A review of nanobody variants against TsaE

The target is the tRNA threonylcarbamoyladenosine biosynthesis protein TsaE from Hyphomonadaceae.

Target sequence: MQSSPDIEILLNGEAETLELGARLASLLRAGDCVALYGDLGAGKTTLSRGLIQAMDTAIEEIPSPTYTIVQTYEIEPCAVWHFDLYRIDNPMELVELGFDDALNDISLIEWPENAGSLLPENRLSVRLAFSGDVRKACLSGGTAEWIDRLNDHFRKN

Starting nanobody, numbered sequentially along the chain: QVQLVESGGALVQPGGSLRLSCAASGFTFSDYIMRWYRQAPGKEREWVAGILRSGGLTSYEDSVKGRFTISRDDARNTVYLQMNSLKPEDTAVYYCAALDLAIGLLGGDYQYWGQGTQVTVSS

Predicted starting complex, target first:
Amino acid sequence: MQSSPDIEILLNGEAETLELGARLASLLRAGDCVALYGDLGAGKTTLSRGLIQAMDTAIEEIPSPTYTIVQTYEIEPCAVWHFDLYRIDNPMELVELGFDDALNDISLIEWPENAGSLLPENRLSVRLAFSGDVRKACLSGGTAEWIDRLNDHFRKN
Amino acid sequence: QVQLVESGGALVQPGGSLRLSCAASGFTFSDYIMRWYRQAPGKEREWVAGILRSGGLTSYEDSVKGRFTISRDDARNTVYLQMNSLKPEDTAVYYCAALDLAIGLLGGDYQYWGQGTQVTVSS
């Protein structure tokens, strides 16, 4: 279902990238996938840290999964799987890393281009880019469903 | 009706100090990220400092680190910018802005702007 345009948000300083991650965390459910695009240093890992920390503030160390490829966080009510696919040459390697299981939980995927056809079609795409001295986040996918989730969340508050 | 009103702009000598205030109304202040921007004549508006809605985590543009301090008083719906060791390069109209990232995630216009207050640093 195609329904909404891209959303652009300007992010000033690392703190605001962390906060965007934290706001996204409150909207995610088991089965959701967040695909994080952008060049090195654009803020993908920072956003992931903000998201994971918002789900469980007791987590102090959130290492980059660039070398380990995946880090899993056991958080109630479902796990969060943080992938960095930069080093993946063959997408079928993801099956051996538990990618199918991760799709039942929350998955955060850096360098999603390397997942090939395994990347879920129903995903939130976040593209982080430099815009002068600041970062720009462009969000797409999860269209009407995202709007419904945001309305439900903020009407209850 | 959302309003942000900056005050405290003045003419000061290099090396001097100034405190700007931004009084907010028309929204739940504690739910908003607050930012300061500045715009020098003939230049684009640039971000100066920001403070998160919870916990007060702050961030600064490199040229003002160590000299400027952003703070907020949620009881008074006010954000402040303390500016020390002022330089001629700090001359600008200073604007306060308030944003709610949740509105941004809905695709709305998520940032409100004040009218600005003039700061002039001149010998």

All structures and binding effects here are computed predictions, not measurements.

L105Q is a large predicted loss for binding against the starting design, the initial reference. The binder's Leu105, in CDR3, rests against the target's Ile9, Leu20, Leu24 and Leu150. The variant has no reliable bound model, probably because a polar amide is a poor partner for this hydrophobic patch.

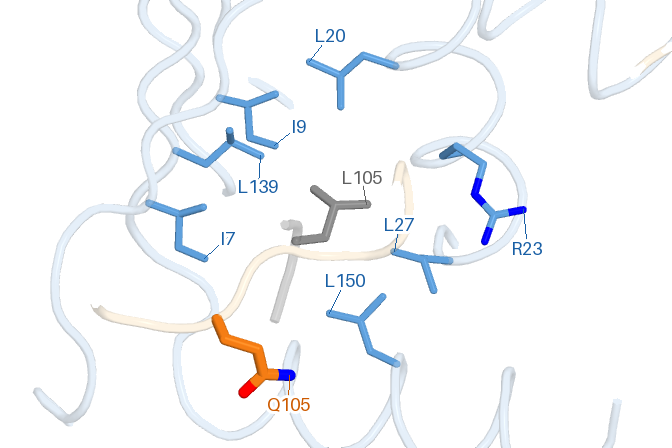
L105Q on the reference pose near target Ile9, Leu20 and Leu150, with the old side chain gray, the new one orange and target residues blue. Dashes in these pictures mark polar contacts in a single prediction; the text counts only contacts that most of the models share.

When you put L105I+L106R into the binder, predicted affinity falls sharply. Both CDR3 leucines touch the target's Leu150 in the reference, and the variant cannot be placed with confidence. A charge beside the hydrophobic patch may be responsible, or the altered branching at 105.

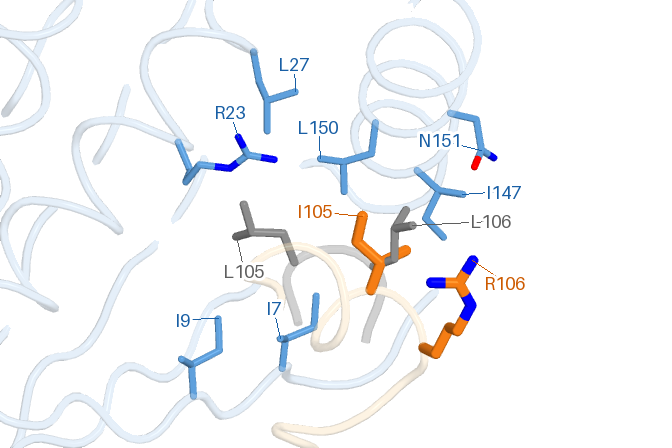
L105I+L106R on the reference pose, near target Ile9, Leu150 and Asn151.

The computed binding call for L101F is a gain. Leu101 in CDR3 contacts the target's helical Glu19, Leu20 and Arg23. Phenylalanine keeps these and also reaches Ile9, Leu11 and Glu16, spanning helix and strand. The broader packing seems to outweigh a lost hydrogen bond from binder Tyr37 to target Asn12. This variant becomes the reference.

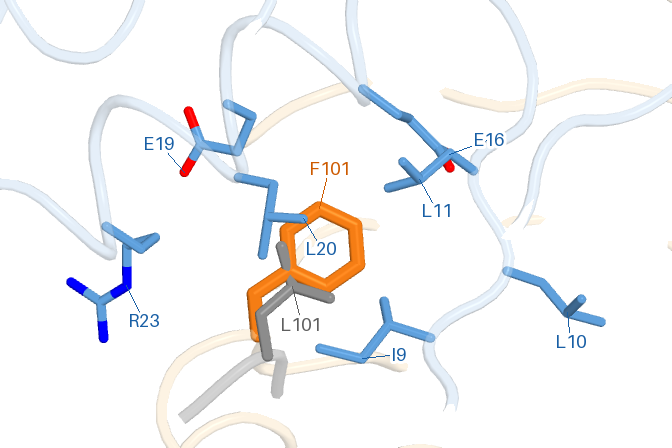
L101F among target Ile9, Leu11, Glu16, Glu19, Leu20 and Arg23.

L105W is a heavy loss for modelled binding. In the new reference, binder Leu105 lies among the target's Leu20, Arg23, Leu24, Leu27 and Leu139. Tryptophan yields no dependable pose, suggesting that its ring, though hydrophobic, is too large for this space.

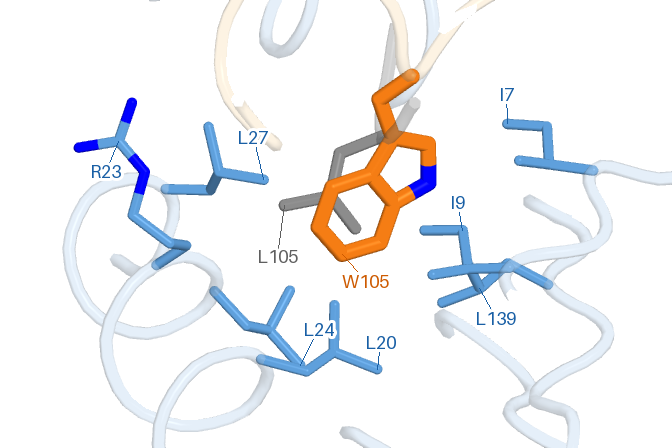
L105W on the reference pose, near target Leu20, Leu24, Leu27 and Leu139.

With Y110M in the binder, expected affinity drops steeply. Tyr110 in CDR3 lies against the target's Ile9 and hydrogen-bonds to the backbone of Leu10. The variant's placement is uncertain, but methionine has neither the ring nor the hydroxyl that plausibly secures this strand.

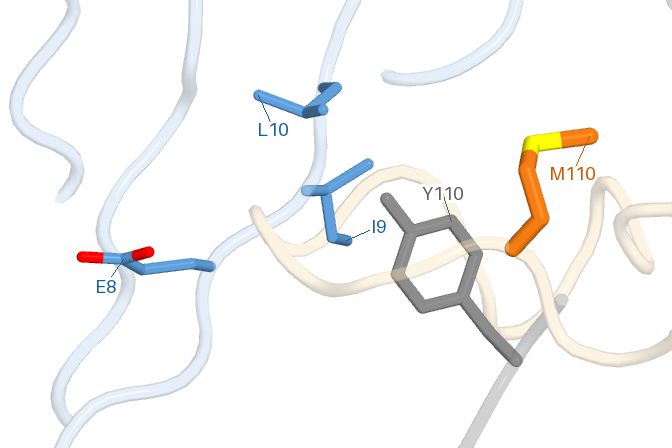
Y110M on the reference pose, beside target Glu8, Ile9 and Leu10.

The predicted call for L106K is a large loss. Binder Leu106 covers the target's Leu150, Asn151 and Phe154, and no convincing complex emerges with lysine. The earlier arginine came with another edit, so this is cleaner evidence that a positive charge suits this largely nonpolar spot poorly.

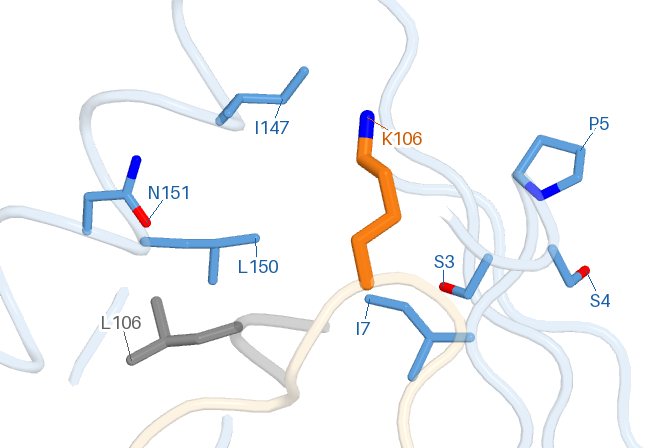
L106K on the reference pose, near target Ile7, Leu150 and Asn151.

I103R+G104L is a major loss for predicted binding. In CDR3, Ile103 leans on the target's Phe154, while Gly104 only grazes target Ile7 and Ile9. The variant has no trustworthy pose. Either the new charge or the bulk replacing glycine could disturb the loop.

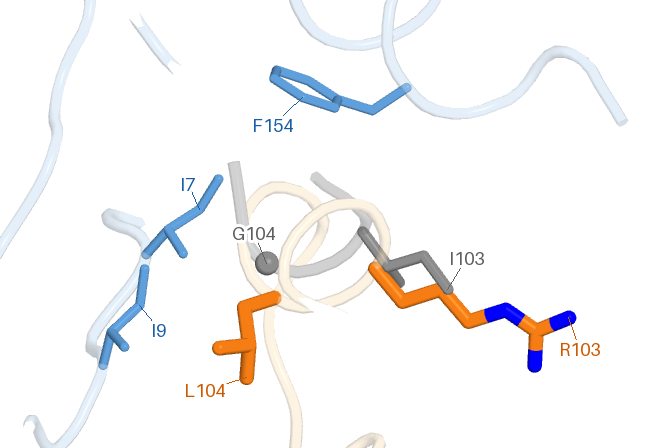
I103R+G104L with target Ile7, Ile9 and Phe154.

When you put G107T into the binder, computed affinity falls a long way. Gly107 in CDR3 merely brushes the target's Ile7, and the variant's binding mode is unresolved, so contacts do not explain the result. The loop may need a backbone shape that glycine adopts more easily.

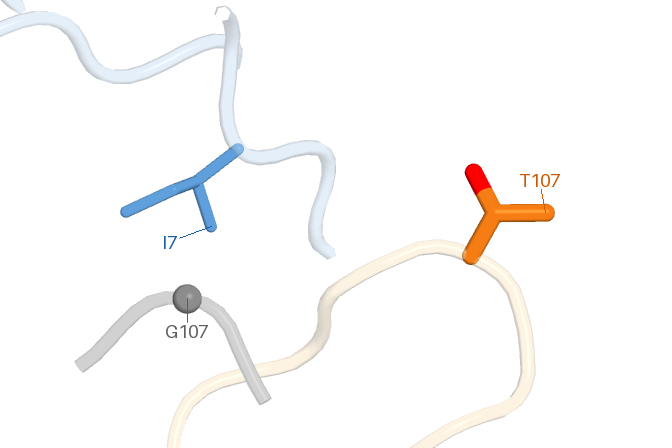
G107T on the reference pose, beside target Ile7.

For F101N, the modelled binding call is a severe loss. Binder Phe101 bridges the target's strand at Ile9 and Leu11 and its helix around Leu20. Asparagine gives no credible pose, and its rank below both leucine and phenylalanine suggests that the site rewards a broad nonpolar surface.

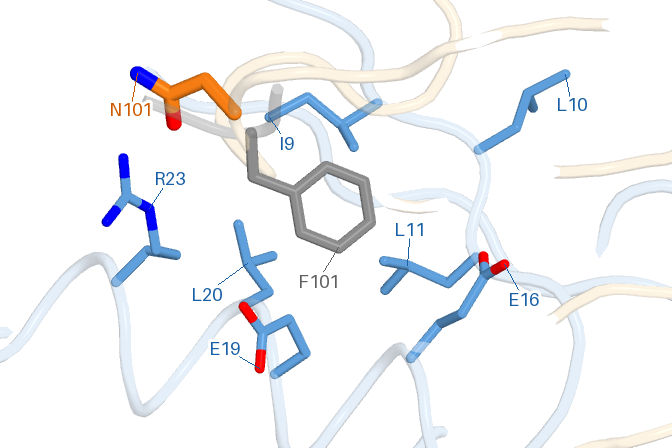
F101N on the reference pose, among target Ile9, Leu11, Glu16 and Leu20.

R35N+L52T is a large loss for computed binding. Arg35 in CDR1 forms a salt bridge with the target's Glu16 and a hydrogen bond to its Leu10 backbone. Leu52 in CDR2 sits on target Ala15, Glu16 and Glu19. The variant cannot be positioned reliably. Asparagine lacks arginine's reach and charge, though the polar threonine may share the blame.

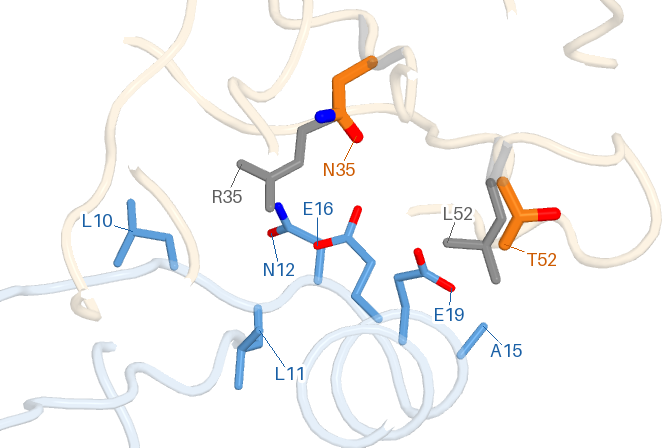
R35N+L52T on the reference pose, near target Leu10, Ala15, Glu16 and Glu19.

With R35K+L105P, predicted affinity plunges. The edits replace the binder's partner for target Glu16 and its leucine in the hydrophobic patch, leaving the complex poorly defined. Lysine keeps the charge but changes the hydrogen-bonding geometry, and proline may distort CDR3. Their effects cannot be separated.

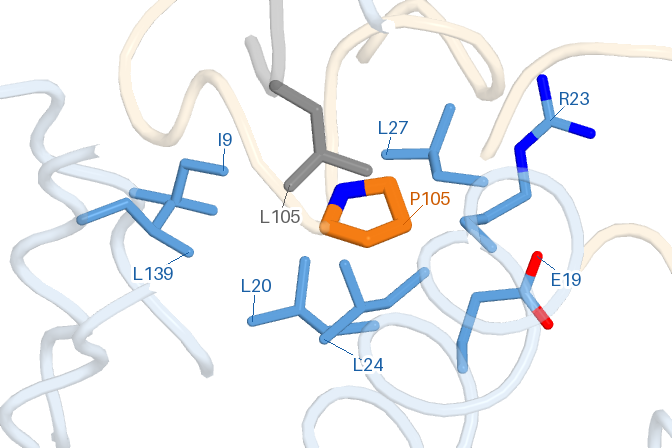
L105P on the reference pose, near target Leu20, Leu24, Leu27 and Leu139.

The computed call for R53T is a loss, though a smaller one than the preceding losses. Arg53 in CDR2 touches the target's Glu19 and forms a salt bridge with it, while lying near the like-charged target Arg23. Threonine gives no firm pose, so the pairing appears to be worth more than the repulsion costs.

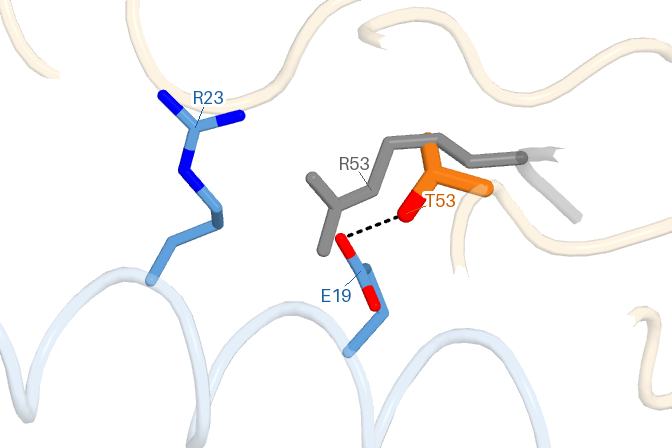
R53T with target Glu19 and Arg23.

L52V is a predicted gain for binding. The binder's valine meets the same target residues as leucine, Ala15, Glu16 and Glu19, and elsewhere binder Leu106 picks up target Arg155. A more compact side chain may let the nanobody settle better, although the local contacts show no cause. The reference now carries L101F+L52V.

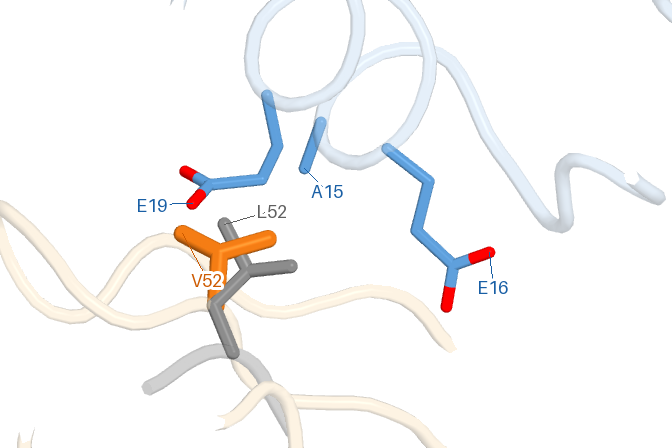
L52V against target Ala15, Glu16 and Glu19.

When you put I103L+L106I into the binder, modelled affinity rises. Position 103 has no persistent target contact in either this reference or the variant. Ile106 keeps the target's Phe154 and Arg155 but gives up Asn151, and Ile33 in CDR1 gains contact with target Glu16. Both swaps preserve hydrophobicity and may refine the loop's fit, but neither can be credited alone. Both join the reference.

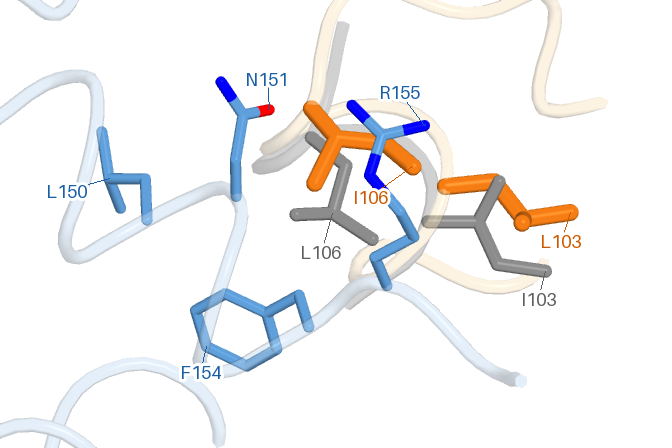
I103L+L106I with target Leu150, Asn151, Phe154 and Arg155.

The predicted binding call for A102T is a large loss. Ala102 in CDR3 sits against the target's Phe154, whereas threonine only skims Arg23, His153, Phe154 and Lys156, and the nanobody shifts. Binder Asp31 gains a backbone hydrogen bond to target Arg23, but Phe101 loses target Glu16, and Leu105 loses target Ile9 and Leu20. The larger, branched side chain probably pushes the loop out of place.

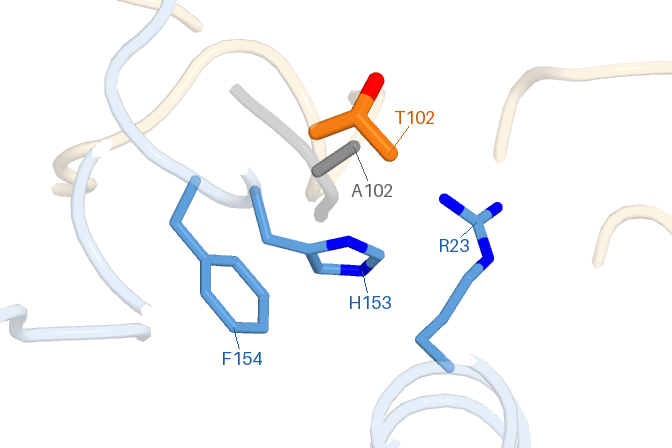
A102T with target Arg23, His153 and Phe154.

R35K+Y110N is a steep loss for expected binding. Binder Arg35 and Tyr110 both hydrogen-bond to the target's Leu10 backbone, and no clear binding mode remains with both replaced. Given Y110M, losing the tyrosine could be enough, so the cost of lysine itself is unknown.

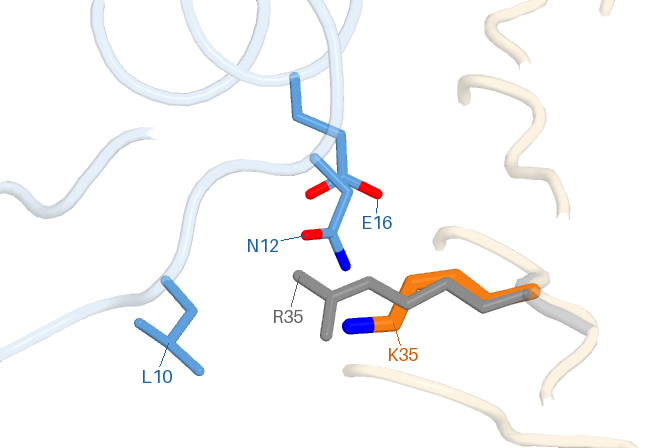
R35K on the reference pose, near target Leu10, Asn12 and Glu16.

With F101Y+G104A in the binder, predicted affinity falls sharply. Tyr101 keeps most of phenylalanine's packing and hydrogen-bonds to the target's Glu16, Ala104 contacts target Ile9 more fully than glycine, and Ile106 gains target Leu150. However, Leu105 comes off target Leu20, and Tyr110 loses its bond to the target's Leu10 backbone. The added atoms from either edit may displace anchors that matter more than the new contacts.

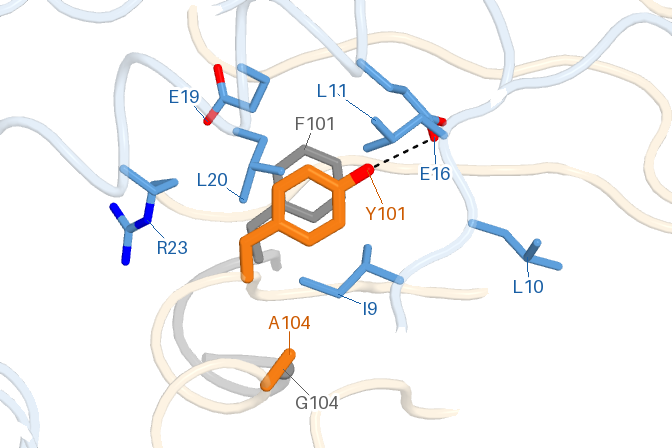
F101Y+G104A among target Ile9, Leu10, Glu16 and Leu20.

The best design overall carries L52V+L101F+I103L+L106I. Its predicted binding is far better than that of the start, and its interface is modelled with moderate confidence.

Final sequence: QVQLVESGGALVQPGGSLRLSCAASGFTFSDYIMRWYRQAPGKEREWVAGIVRSGGLTSYEDSVKGRFTISRDDARNTVYLQMNSLKPEDTAVYYCAALDFALGLIGGDYQYWGQGTQVTVSS

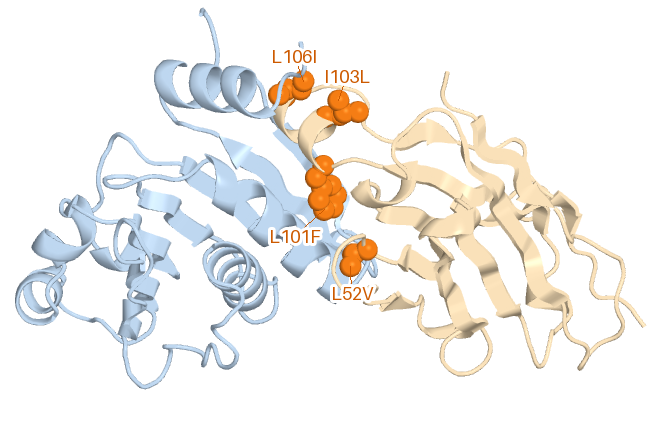
The whole final complex, with the target pale blue, the binder pale orange and the side chains changed by L52V+L101F+I103L+L106I as orange spheres.

The predictions favor a hydrophobic CDR3 with closely fitted side chains. That means phenylalanine at 101, spanning the target's Ile9, Leu11 and Leu20, and leucine at 105, against target Ile9, Leu20, Leu24, Leu139 and Phe154. They favor a small alanine at 102 and an aliphatic residue at 106, both beside target Phe154, with Leu103 and Ile106 supported only as a pair. Glycine is best kept at 107 and probably at 104, which is never edited alone.

Around that core, the predictions favor binder Tyr110 and Arg35 bonding to the target's Leu10 backbone, and salt bridges from Arg35 and Arg53 to target Glu16 and Glu19, respectively, although the case for Arg35 rests on combined edits. A compact valine suits binder position 52 on the target's helix. They argue against polar amides at 101 or 105, positive charge at 106, extra bulk at 102 or 105, and new contacts that come at the expense of Leu105 or Tyr110.